The target is the group III truncated hemoglobin from Derxia.

Target sequence: MTEQLSLVEAARAARVTEAQLEALVRDFYDRARTEPVLGPIFADLIHDFEAHVVHMTDFWSRLVLGTDRYHRCVVSPHMGGRFAPEHFDRWLAVLEQSAVAVLGEHAELVIDPAQQMTHGFKRALTPPPAL

Starting binder sequence: SESLKERIIRYFREMKEELKRLREENREKMSEEILKEFKEAIDKLEEFIKEIEEEELDLSYYFYMQYKAEKLYANAKRKLKEIQ

Predicted structure:
């Protein structure tokens, strides 16, 4: 069984819902909006907040519930220049707060994949040592 | 300095090239199942690199690609480790 199928099975057993995932996304952005580093970045990059909430809810729904509504979005601002590895630590810390607040005992269903994504992204941002 | 986009492409290329090297070095020991896992991981990494090079993608899609790439890469390496 793949790790994603195990996550989906655990989330279904825990009765995680689309409404909870939307609440997670909204709670995250409420907190991130006032975070001193992330807030200005997201204010510059997010132009249609309600569309962004739908997009990110679909993202989490695909990962956690196994749905298929999430697709890449080619209209978003370029990822470049504004993000550094330490920004992802802040992102993860805020997400963990929201996951606990919204999902309680089931917060690990979001926190575990988020930790994996953040770790991989930081590795991508750090050049390998010279030979 | 190297942009985030360029760093992600290099990271995916490094993962892809490592898998290709491991496949070449261990081909005689690899079952058809393991060769298939390596091919799937390599092909997906090539697909992701191509998408990043050809389009402007939102941050969440880069997270999605990273998550999928790491899972495929780790699975292929795990399968190889099980025969060593």
């Amino acid at each position: 069984m793949t790790e994603q199928l195990s996550l989906v099975e655990a989330a279904r057993a825990a009765r995680v819902t689309e409404a909870q995932l939307e609440a997670l996304v909204r709670d995250f952005y409420d907190r991130a909006r006032t975070e001193p580093v992330l807030g200005p970045i997201f204010a510059d990059l997010i132009h249609d907040f309600e569309a962004h909430v739908v997009h990110m809810t679909d993202f989490w729904s695909r990962l956690v519930l196994g749905t298929d509504r999430y697709h890449r979005c080619v209209v978003s601002p370029h990822m470049g220049g504004r993000f550094a590895p330490e920004h992802f630590d802040r992102w993860l810390a805020v997400l963990e707060q929201s996951a606990v607040a919204v999902l309680g005992e089931h917060a690990e269903l979001v926190i575990d994949p988020a930790q994996q994504m953040t770790h991989g992204f930081k590795r991508a941002l750090t050049p390998p040592p010279a030979l | 300095s190297e942009s985030l986009k360029e760093r992600i492409i290099r990271y995916f290329r490094e993962m892809k090239e490592e898998l290709k090297r491991l496949r070449e070095e261990n081909r005689e020991k690899m079952s058809e199942e393991i060769l298939k896992e390596f091919k799937e991981a390599i092909d997906k990494l090539e697909e992701f690199i191509k998408e990043i090079e050809e389009e402007e993608l939102d941050l969440s899609y880069y997270f999605y690609m990273q998550y999928k790439a790491e899972k495929l890469y780790a699975n292929a390496k795990r399968k190889l480790k099980e025969i060593q």

All structures and binding effects described here come from computation, and none has been measured.

## Design 1

Y62A and F63E, in binder helix 3, are together predicted to weaken binding. They replace neighboring aromatic side chains with a methyl group and a carboxylate. Neither this design nor the starting one can be placed reliably on the target, so contacts cannot explain the difference. The starting sequence is kept.

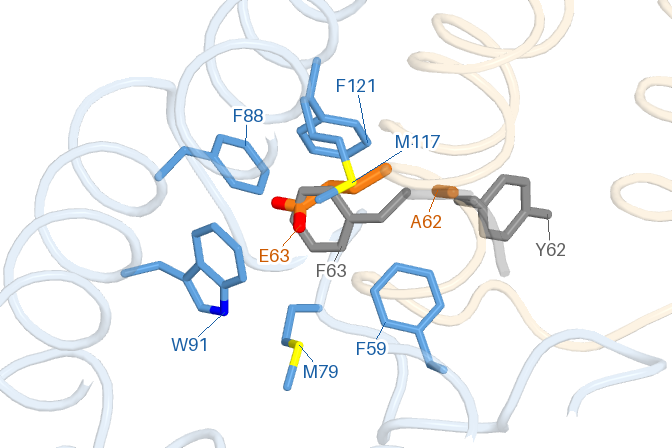
Y62A and F63E near target F59, F88, W91 and F121, with old side chains gray, new ones orange and target residues blue. Throughout, dashed lines are the polar contacts of just the one model drawn; the text follows the consensus of the predictions, so the two can differ.

## Design 2

With D58H, predicted affinity decreases. The edit exchanges a negative charge for an imidazole ring in the loop before binder helix 3. The binding mode is uncertain with either residue, which leaves the cause open, and D58 stays.

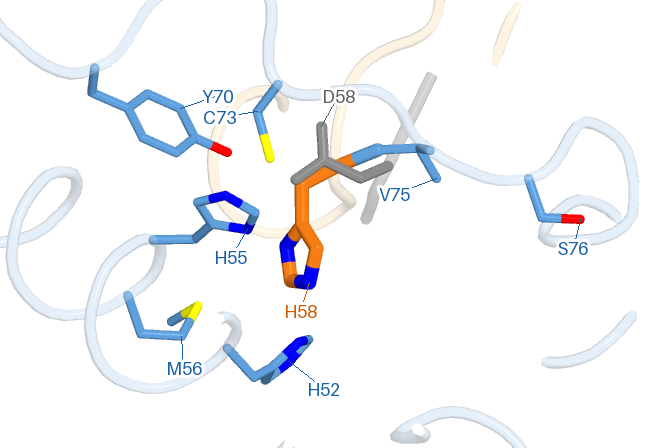
D58H with target H55, Y70, C73 and V75.

## Design 3

I8K is predicted to bind more weakly than the starting design. It puts a charge at a hydrophobic position in binder helix 1, but with no dependable model of either complex, no particular contact can be blamed. The edit is dropped.

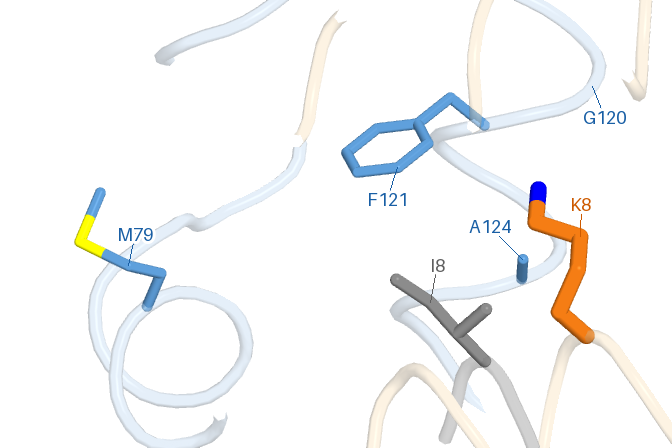
I8K with target M79, G120, F121 and A124.

## Design 4

L4M, in binder helix 1, is predicted to stabilize the complex greatly. The binder now adopts a well-defined position, with M4 resting against target L125. Unbranched, flexible methionine may fit this hydrophobic spot better than leucine, although that contact alone hardly explains so large a change. This becomes the best design so far.

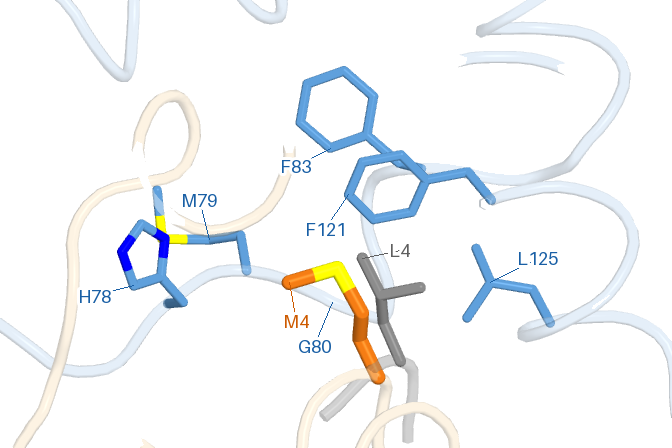
L4M with target M79, F83, F121 and L125.

## Design 5

Predicted affinity decreases sharply with S60L. Binder S60, in helix 3, hydrogen-bonds to target H55 and Y70 and lies against M56 and F59. With leucine, the binding mode becomes uncertain. Leucine is larger and has no hydroxyl, so in this sequence it probably leaves those polar partners unsatisfied or crowds them. S60 is retained.

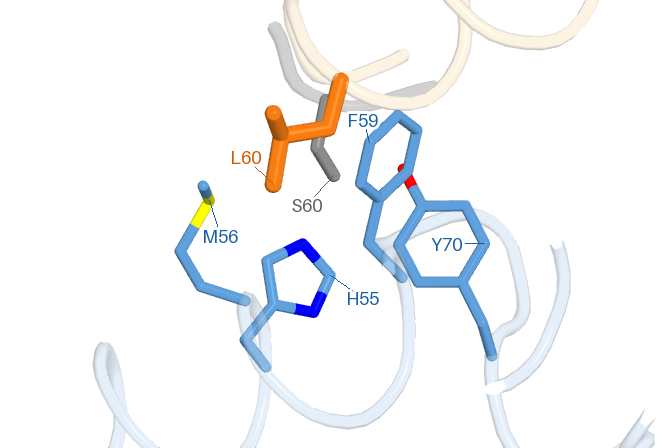
S60L with target H55, M56, F59 and Y70.

## Design 6

F63Y is predicted to bind much more weakly than the best design so far. Binder F63 sits in a hydrophobic pocket formed by target F59, F88, W91, M117 and F121, whereas the tyrosine variant cannot be placed with confidence. The added hydroxyl is probably costly to bury among these side chains, and the edit is not kept.

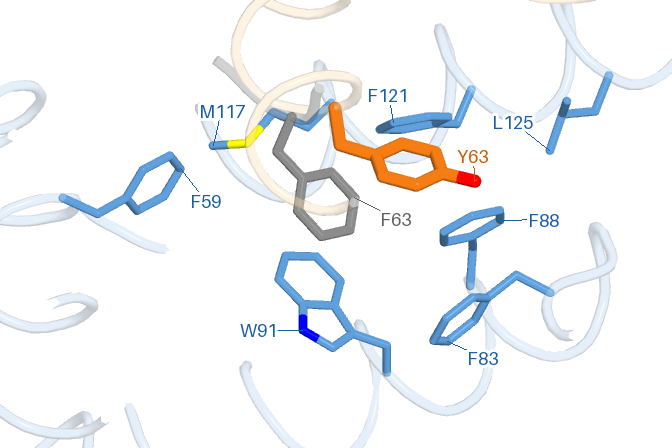
F63Y, laid onto the earlier design's pose, with target F59, F88, W91, M117 and F121.

## Design 7

Y11T, L57F, L59A and Y62M together are predicted to destabilize the complex severely. Before the edits, binder Y11 contacts target R123 and A124, L57 contacts R72, L59 contacts F83, and Y62 contacts F121. Afterward, no reliable arrangement emerges. Shrinking Y11, L59 and Y62 plausibly removes useful nonpolar surface, but the individual effects cannot be separated. All four edits are discarded.

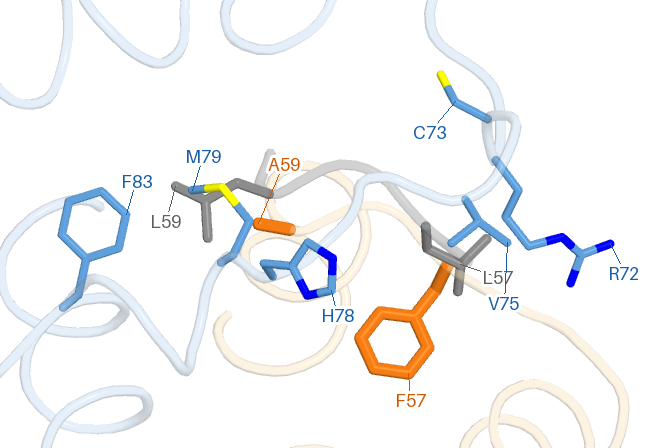
L57F and L59A with target R72, V75, M79 and F83.

## Design 8

Combining E56M and Y61V causes a large decrease in predicted affinity. Binder loop residue E56 makes a backbone-to-backbone hydrogen bond with target V75 and touches P77. Binder Y61 lies along target Y70 and R72, its backbone bonded to Y70. The variant has no well-defined position. Valine offers less surface than tyrosine and suits a helix poorly, though either edit could be responsible. Neither is kept.

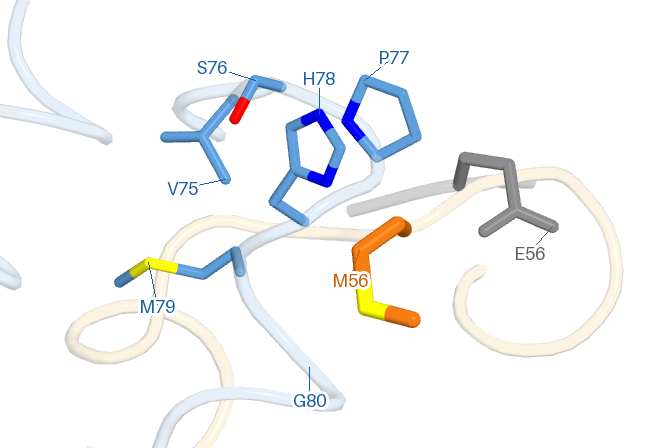
E56M with target V75, S76 and P77.

## Design 9

The design carrying E56D, L57F, S60M and F63L is predicted to bind more weakly. Binder D56 loses the contacts with target V75 and P77, while F57 still meets R72. Binder M60 touches target M56 and F59 but gives up the hydrogen bonds to H55 and Y70, and L63 reaches only F121 in the pocket. New contacts from binder M4 to target F121 and from L59 to F88 apparently fail to compensate, so the set is dropped.

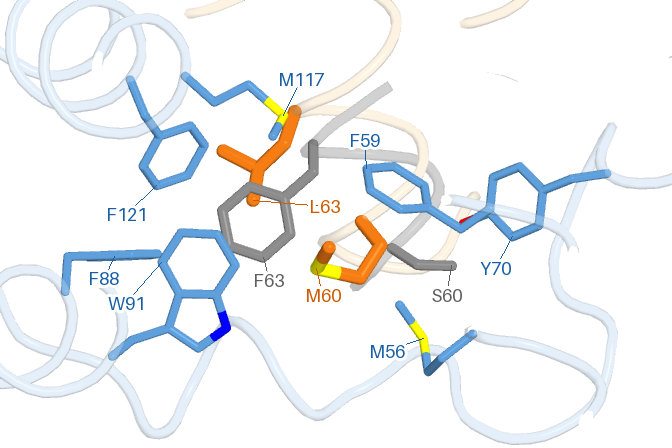
S60M and F63L with target M56, F59, Y70, F88 and F121.

## Design 10

L57G with K71L is predicted to destabilize the complex strongly. Binder L57 had rested on target R72, and K71, in helix 3, had formed a salt bridge with target E3. Glycine removes a side chain and loosens the loop, while leucine removes the charge. Either could underlie the now uncertain binding mode, and neither is carried forward.

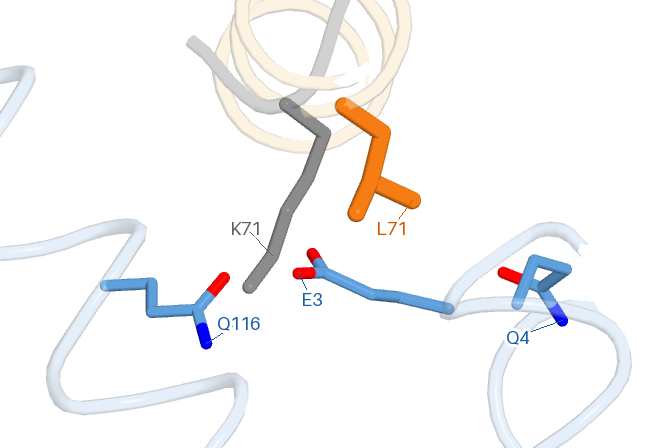
K71L with target E3, Q4 and Q116.

## Design 11

Predicted affinity decreases steeply for M4L, D58N, Y62F and Q66E. In the best design so far, binder D58 hydrogen-bonds to target H55 and C73, Y62 touches F121, and Q66 bonds to the backbone of G120. The variant cannot be positioned reliably. Undoing the favorable methionine at binder position 4 may be enough to explain this, though the other edits could contribute. The set is rejected.

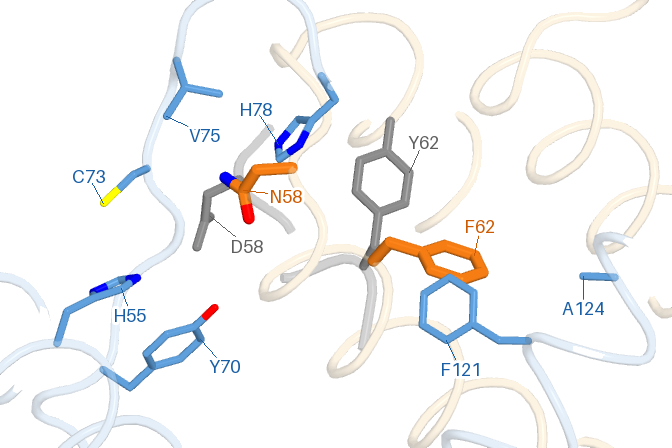
D58N and Y62F, laid onto the earlier design's pose, with target H55, Y70, C73 and F121.

## Design 12

E70A is predicted to weaken binding. Binder E70, in helix 3, forms a salt bridge with target R123 and touches G120, while alanine makes no persistent contact. Binder Y11 also loses R123, although L59 gains target M79 and F121. The charge pair appears to help secure this edge of the interface, and E70 stays.

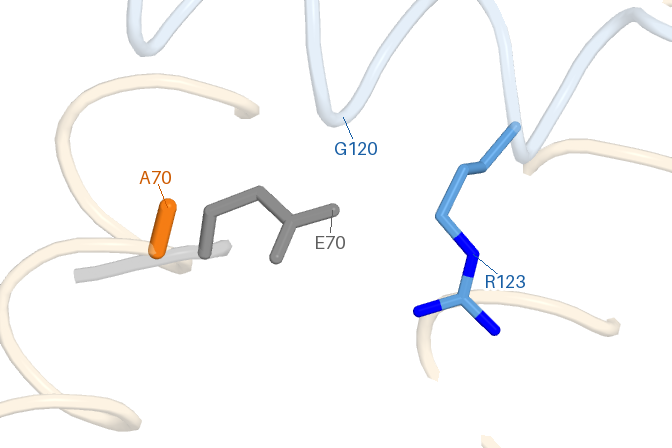
E70A with target G120 and R123.

## Design 13

S60H is predicted to bind far more weakly. Histidine keeps the contacts with target M56 and F59 but lacks serine's hydrogen bonds to H55 and Y70. Binder E56 and D58 also lose hydrogen bonds to the backbone of target V75 and C73, and F63 loses F59, while L59 gains M79 and F121. The rigid ring seems to displace its neighbors, and the edit is dropped.

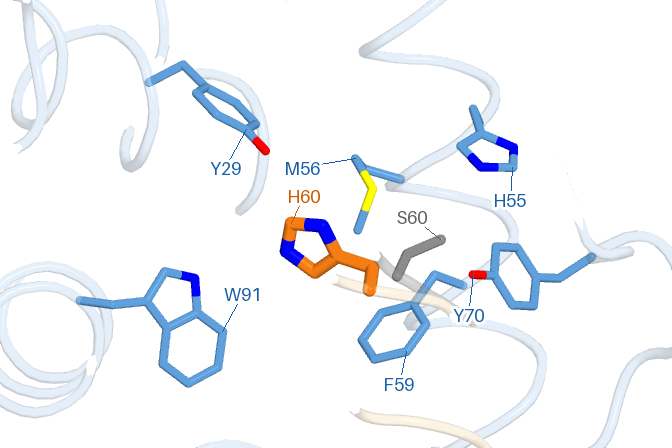
S60H with target H55, M56, F59 and Y70.

## Design 14

With K68I, in binder helix 3, predicted affinity increases. Neither lysine nor isoleucine consistently touches the target. Elsewhere, binder Y64 gains contact with target F59, and K71 loses its salt bridge with E3. The effect may be indirect, since the contacts give no clear explanation. This is now the best design so far.

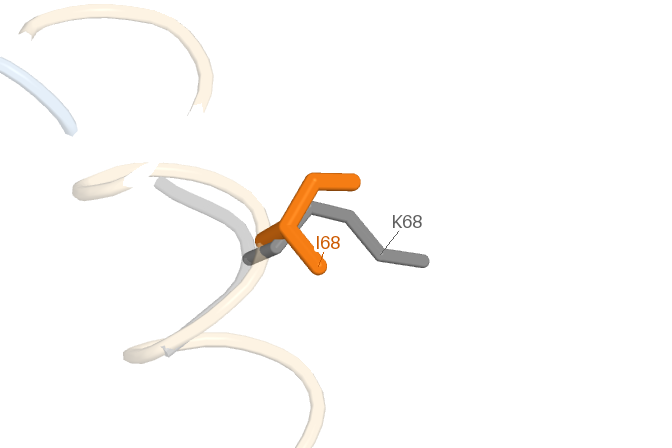
K68I, with no target residue close enough to be drawn.

## Design 15

Together, M4F, R7K, E51D and F63V are predicted to destabilize the complex greatly. Binder M4 and R7 had both touched target L125, with R7 bonding to its backbone. Binder E51, in helix 2, had paired with target R72, and F63 had filled the hydrophobic pocket. The variant's placement is uncertain. Valine may underfill the pocket, and phenylalanine may fit poorly at position 4, but no edit is isolated. None is kept.

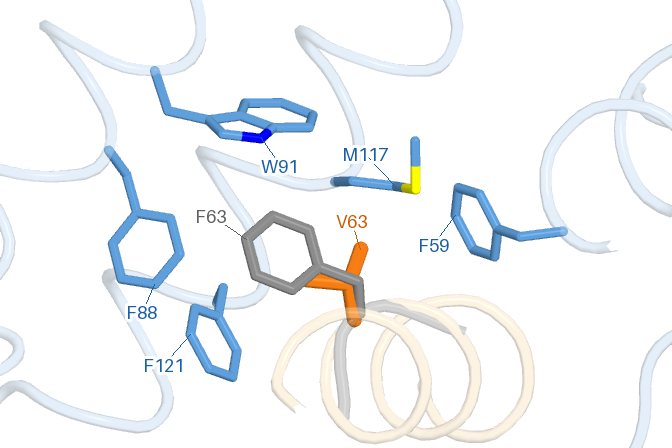
F63V with target F59, F88, W91, M117 and F121.

## Design 16

The design with E14Q and Q66N is predicted to bind more tightly. Binder position 14, in helix 1, has no lasting target contact before or after. In helix 3, Q66 touches target G120 and F121 but here lacks its earlier hydrogen bond, whereas the shorter N66 bonds to the G120 backbone and keeps F121.

Binder M4 gains target F121, and I8 gains A124 and L125, while S60 loses its bond to H55, and F63 and Y64 lose F59. Closer seating of helix 1 may contribute, though neither edit can be credited alone. Both are carried forward.

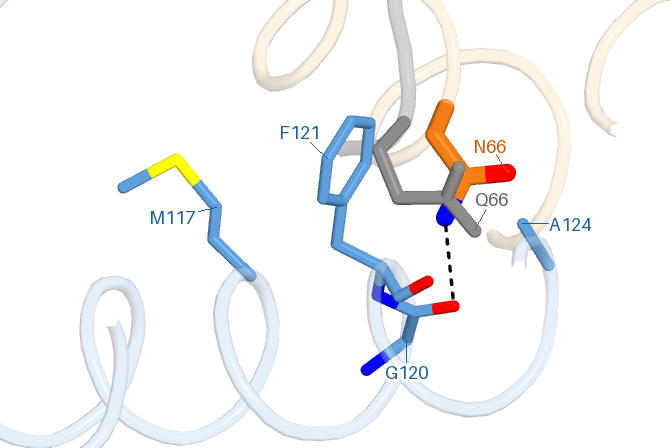
Q66N with target M117, G120, F121 and A124.

## Design 17

S60Q with F63I leaves predicted affinity essentially unchanged. Binder Q60 touches target M56 and F59 without the hydrogen bonds to Y70, and I63 keeps M117 and F121 but loses F88. Binder Y64 regains target F59, while I8 loses A124 and E56 loses V75. The contacts do not show why these losses are tolerated. The best design so far is unchanged.

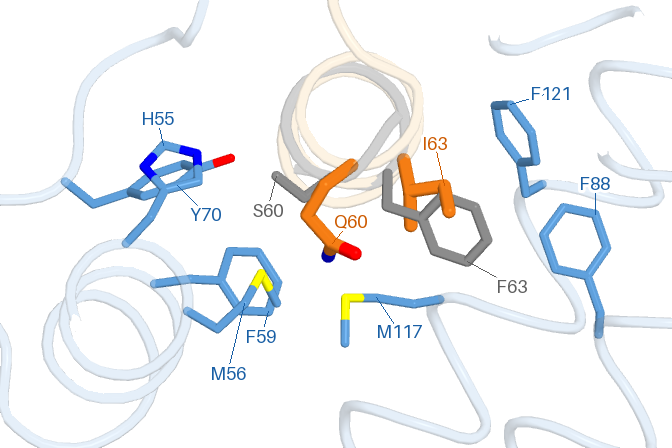
S60Q and F63I with target M56, F59, Y70, M117 and F121.

## Design 18

Predicted affinity decreases with E40K and Y61F. Binder position 40, in helix 2, goes from grazing target M1 to touching T2. Binder F61 preserves tyrosine's contacts and adds target H71, and M4 gains G80. However, binder E51 loses its salt bridge with target R72, E56 its backbone bond with V75, and I8 its contact with A124. These losses may outweigh the gains, and both edits are dropped.

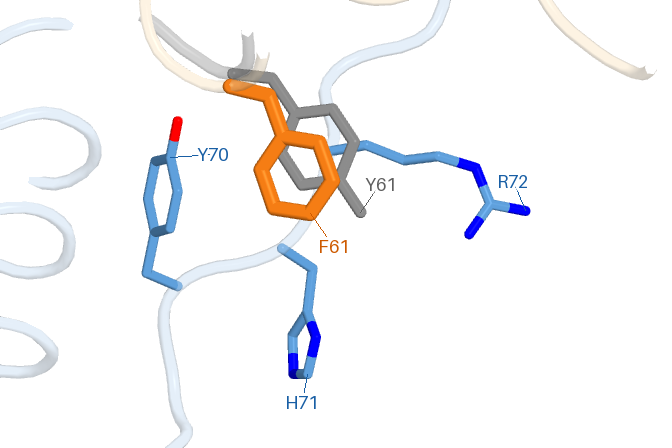
Y61F with target Y70, H71 and R72.

## Design 19

D58E, S60L, F63M and K71Q together are predicted to stabilize the complex. Binder E58 keeps the hydrogen bond to target H55 and the backbone pairing with C73, and also bonds to Y70. Binder L60 touches target M56 and F59 but forfeits serine's bonds to Y70. Since S60L alone was strongly unfavorable in an earlier sequence, the longer glutamate may be taking over serine's polar role.

Binder M63 retains target F88, M117 and F121 and adds T118. Binder Q71 trades the E3 salt bridge, present again in the preceding best design, for bonds to the backbone of target E3 and Q4, and still bonds to Q116. Binder Y64, Y67 and N75 gain target F59, Q4 and M1, respectively, while I8 loses A124, E51 its salt bridge with R72, and E56 its packing with V75. The four edits share the credit and are all kept.

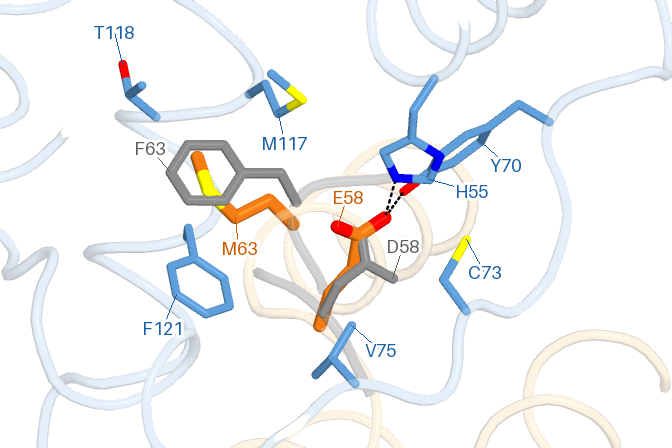
D58E and F63M with target H55, Y70, C73, M117, T118 and F121.

## What the predictions favor

Design 19 is the best overall. It carries L4M, E14Q, D58E, S60L, F63M, Q66N, K68I and K71Q, has a confidently modelled interface, and is predicted to bind far more tightly than the starting design.

Final binder sequence: SESMKERIIRYFRQMKEELKRLREENREKMSEEILKEFKEAIDKLEEFIKEIEEEELELLYYMYMNYIAEQLYANAKRKLKEIQ

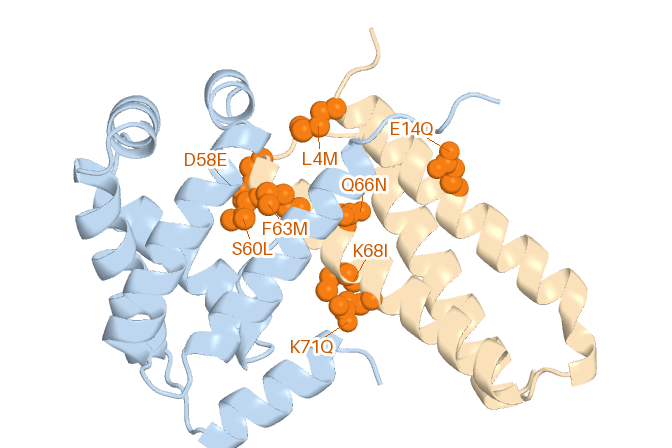
The final complex, with the target pale blue, the binder pale orange and side chains that differ from the start as orange spheres.

The predictions favor a hydrophobic center carried by binder helix 3. Binder L59, Y62 and M63 gather around target F121, while L60, Y64 and Y67 cover the surface that includes target M56, F59, L63 and M117. Position 63 suits a sizable nonpolar side chain such as methionine or phenylalanine, with isoleucine tolerated in one combination. From helix 1, methionine at position 4 meets target F121 and L125 and provides the largest predicted gain.

Around this center, the models favor polar partners. Binder E58 bonds to target H55 and Y70 and pairs with the C73 backbone, beside Y61 lying along the same target loop. An acid at binder position 70 pairs with target R123, and binder R7, N66 and Q71 bond to the target backbone at L125, G120 and E3/Q4, respectively.

The predictions argue against a hydroxyl in the pocket at binder position 63, histidine at 60, loss of the acid at 70, and leucine at 4. Serine at 60 appears best left in place unless other edits accompany its replacement, as when leucine arrives together with a glutamate at 58 that can reach target H55 and Y70.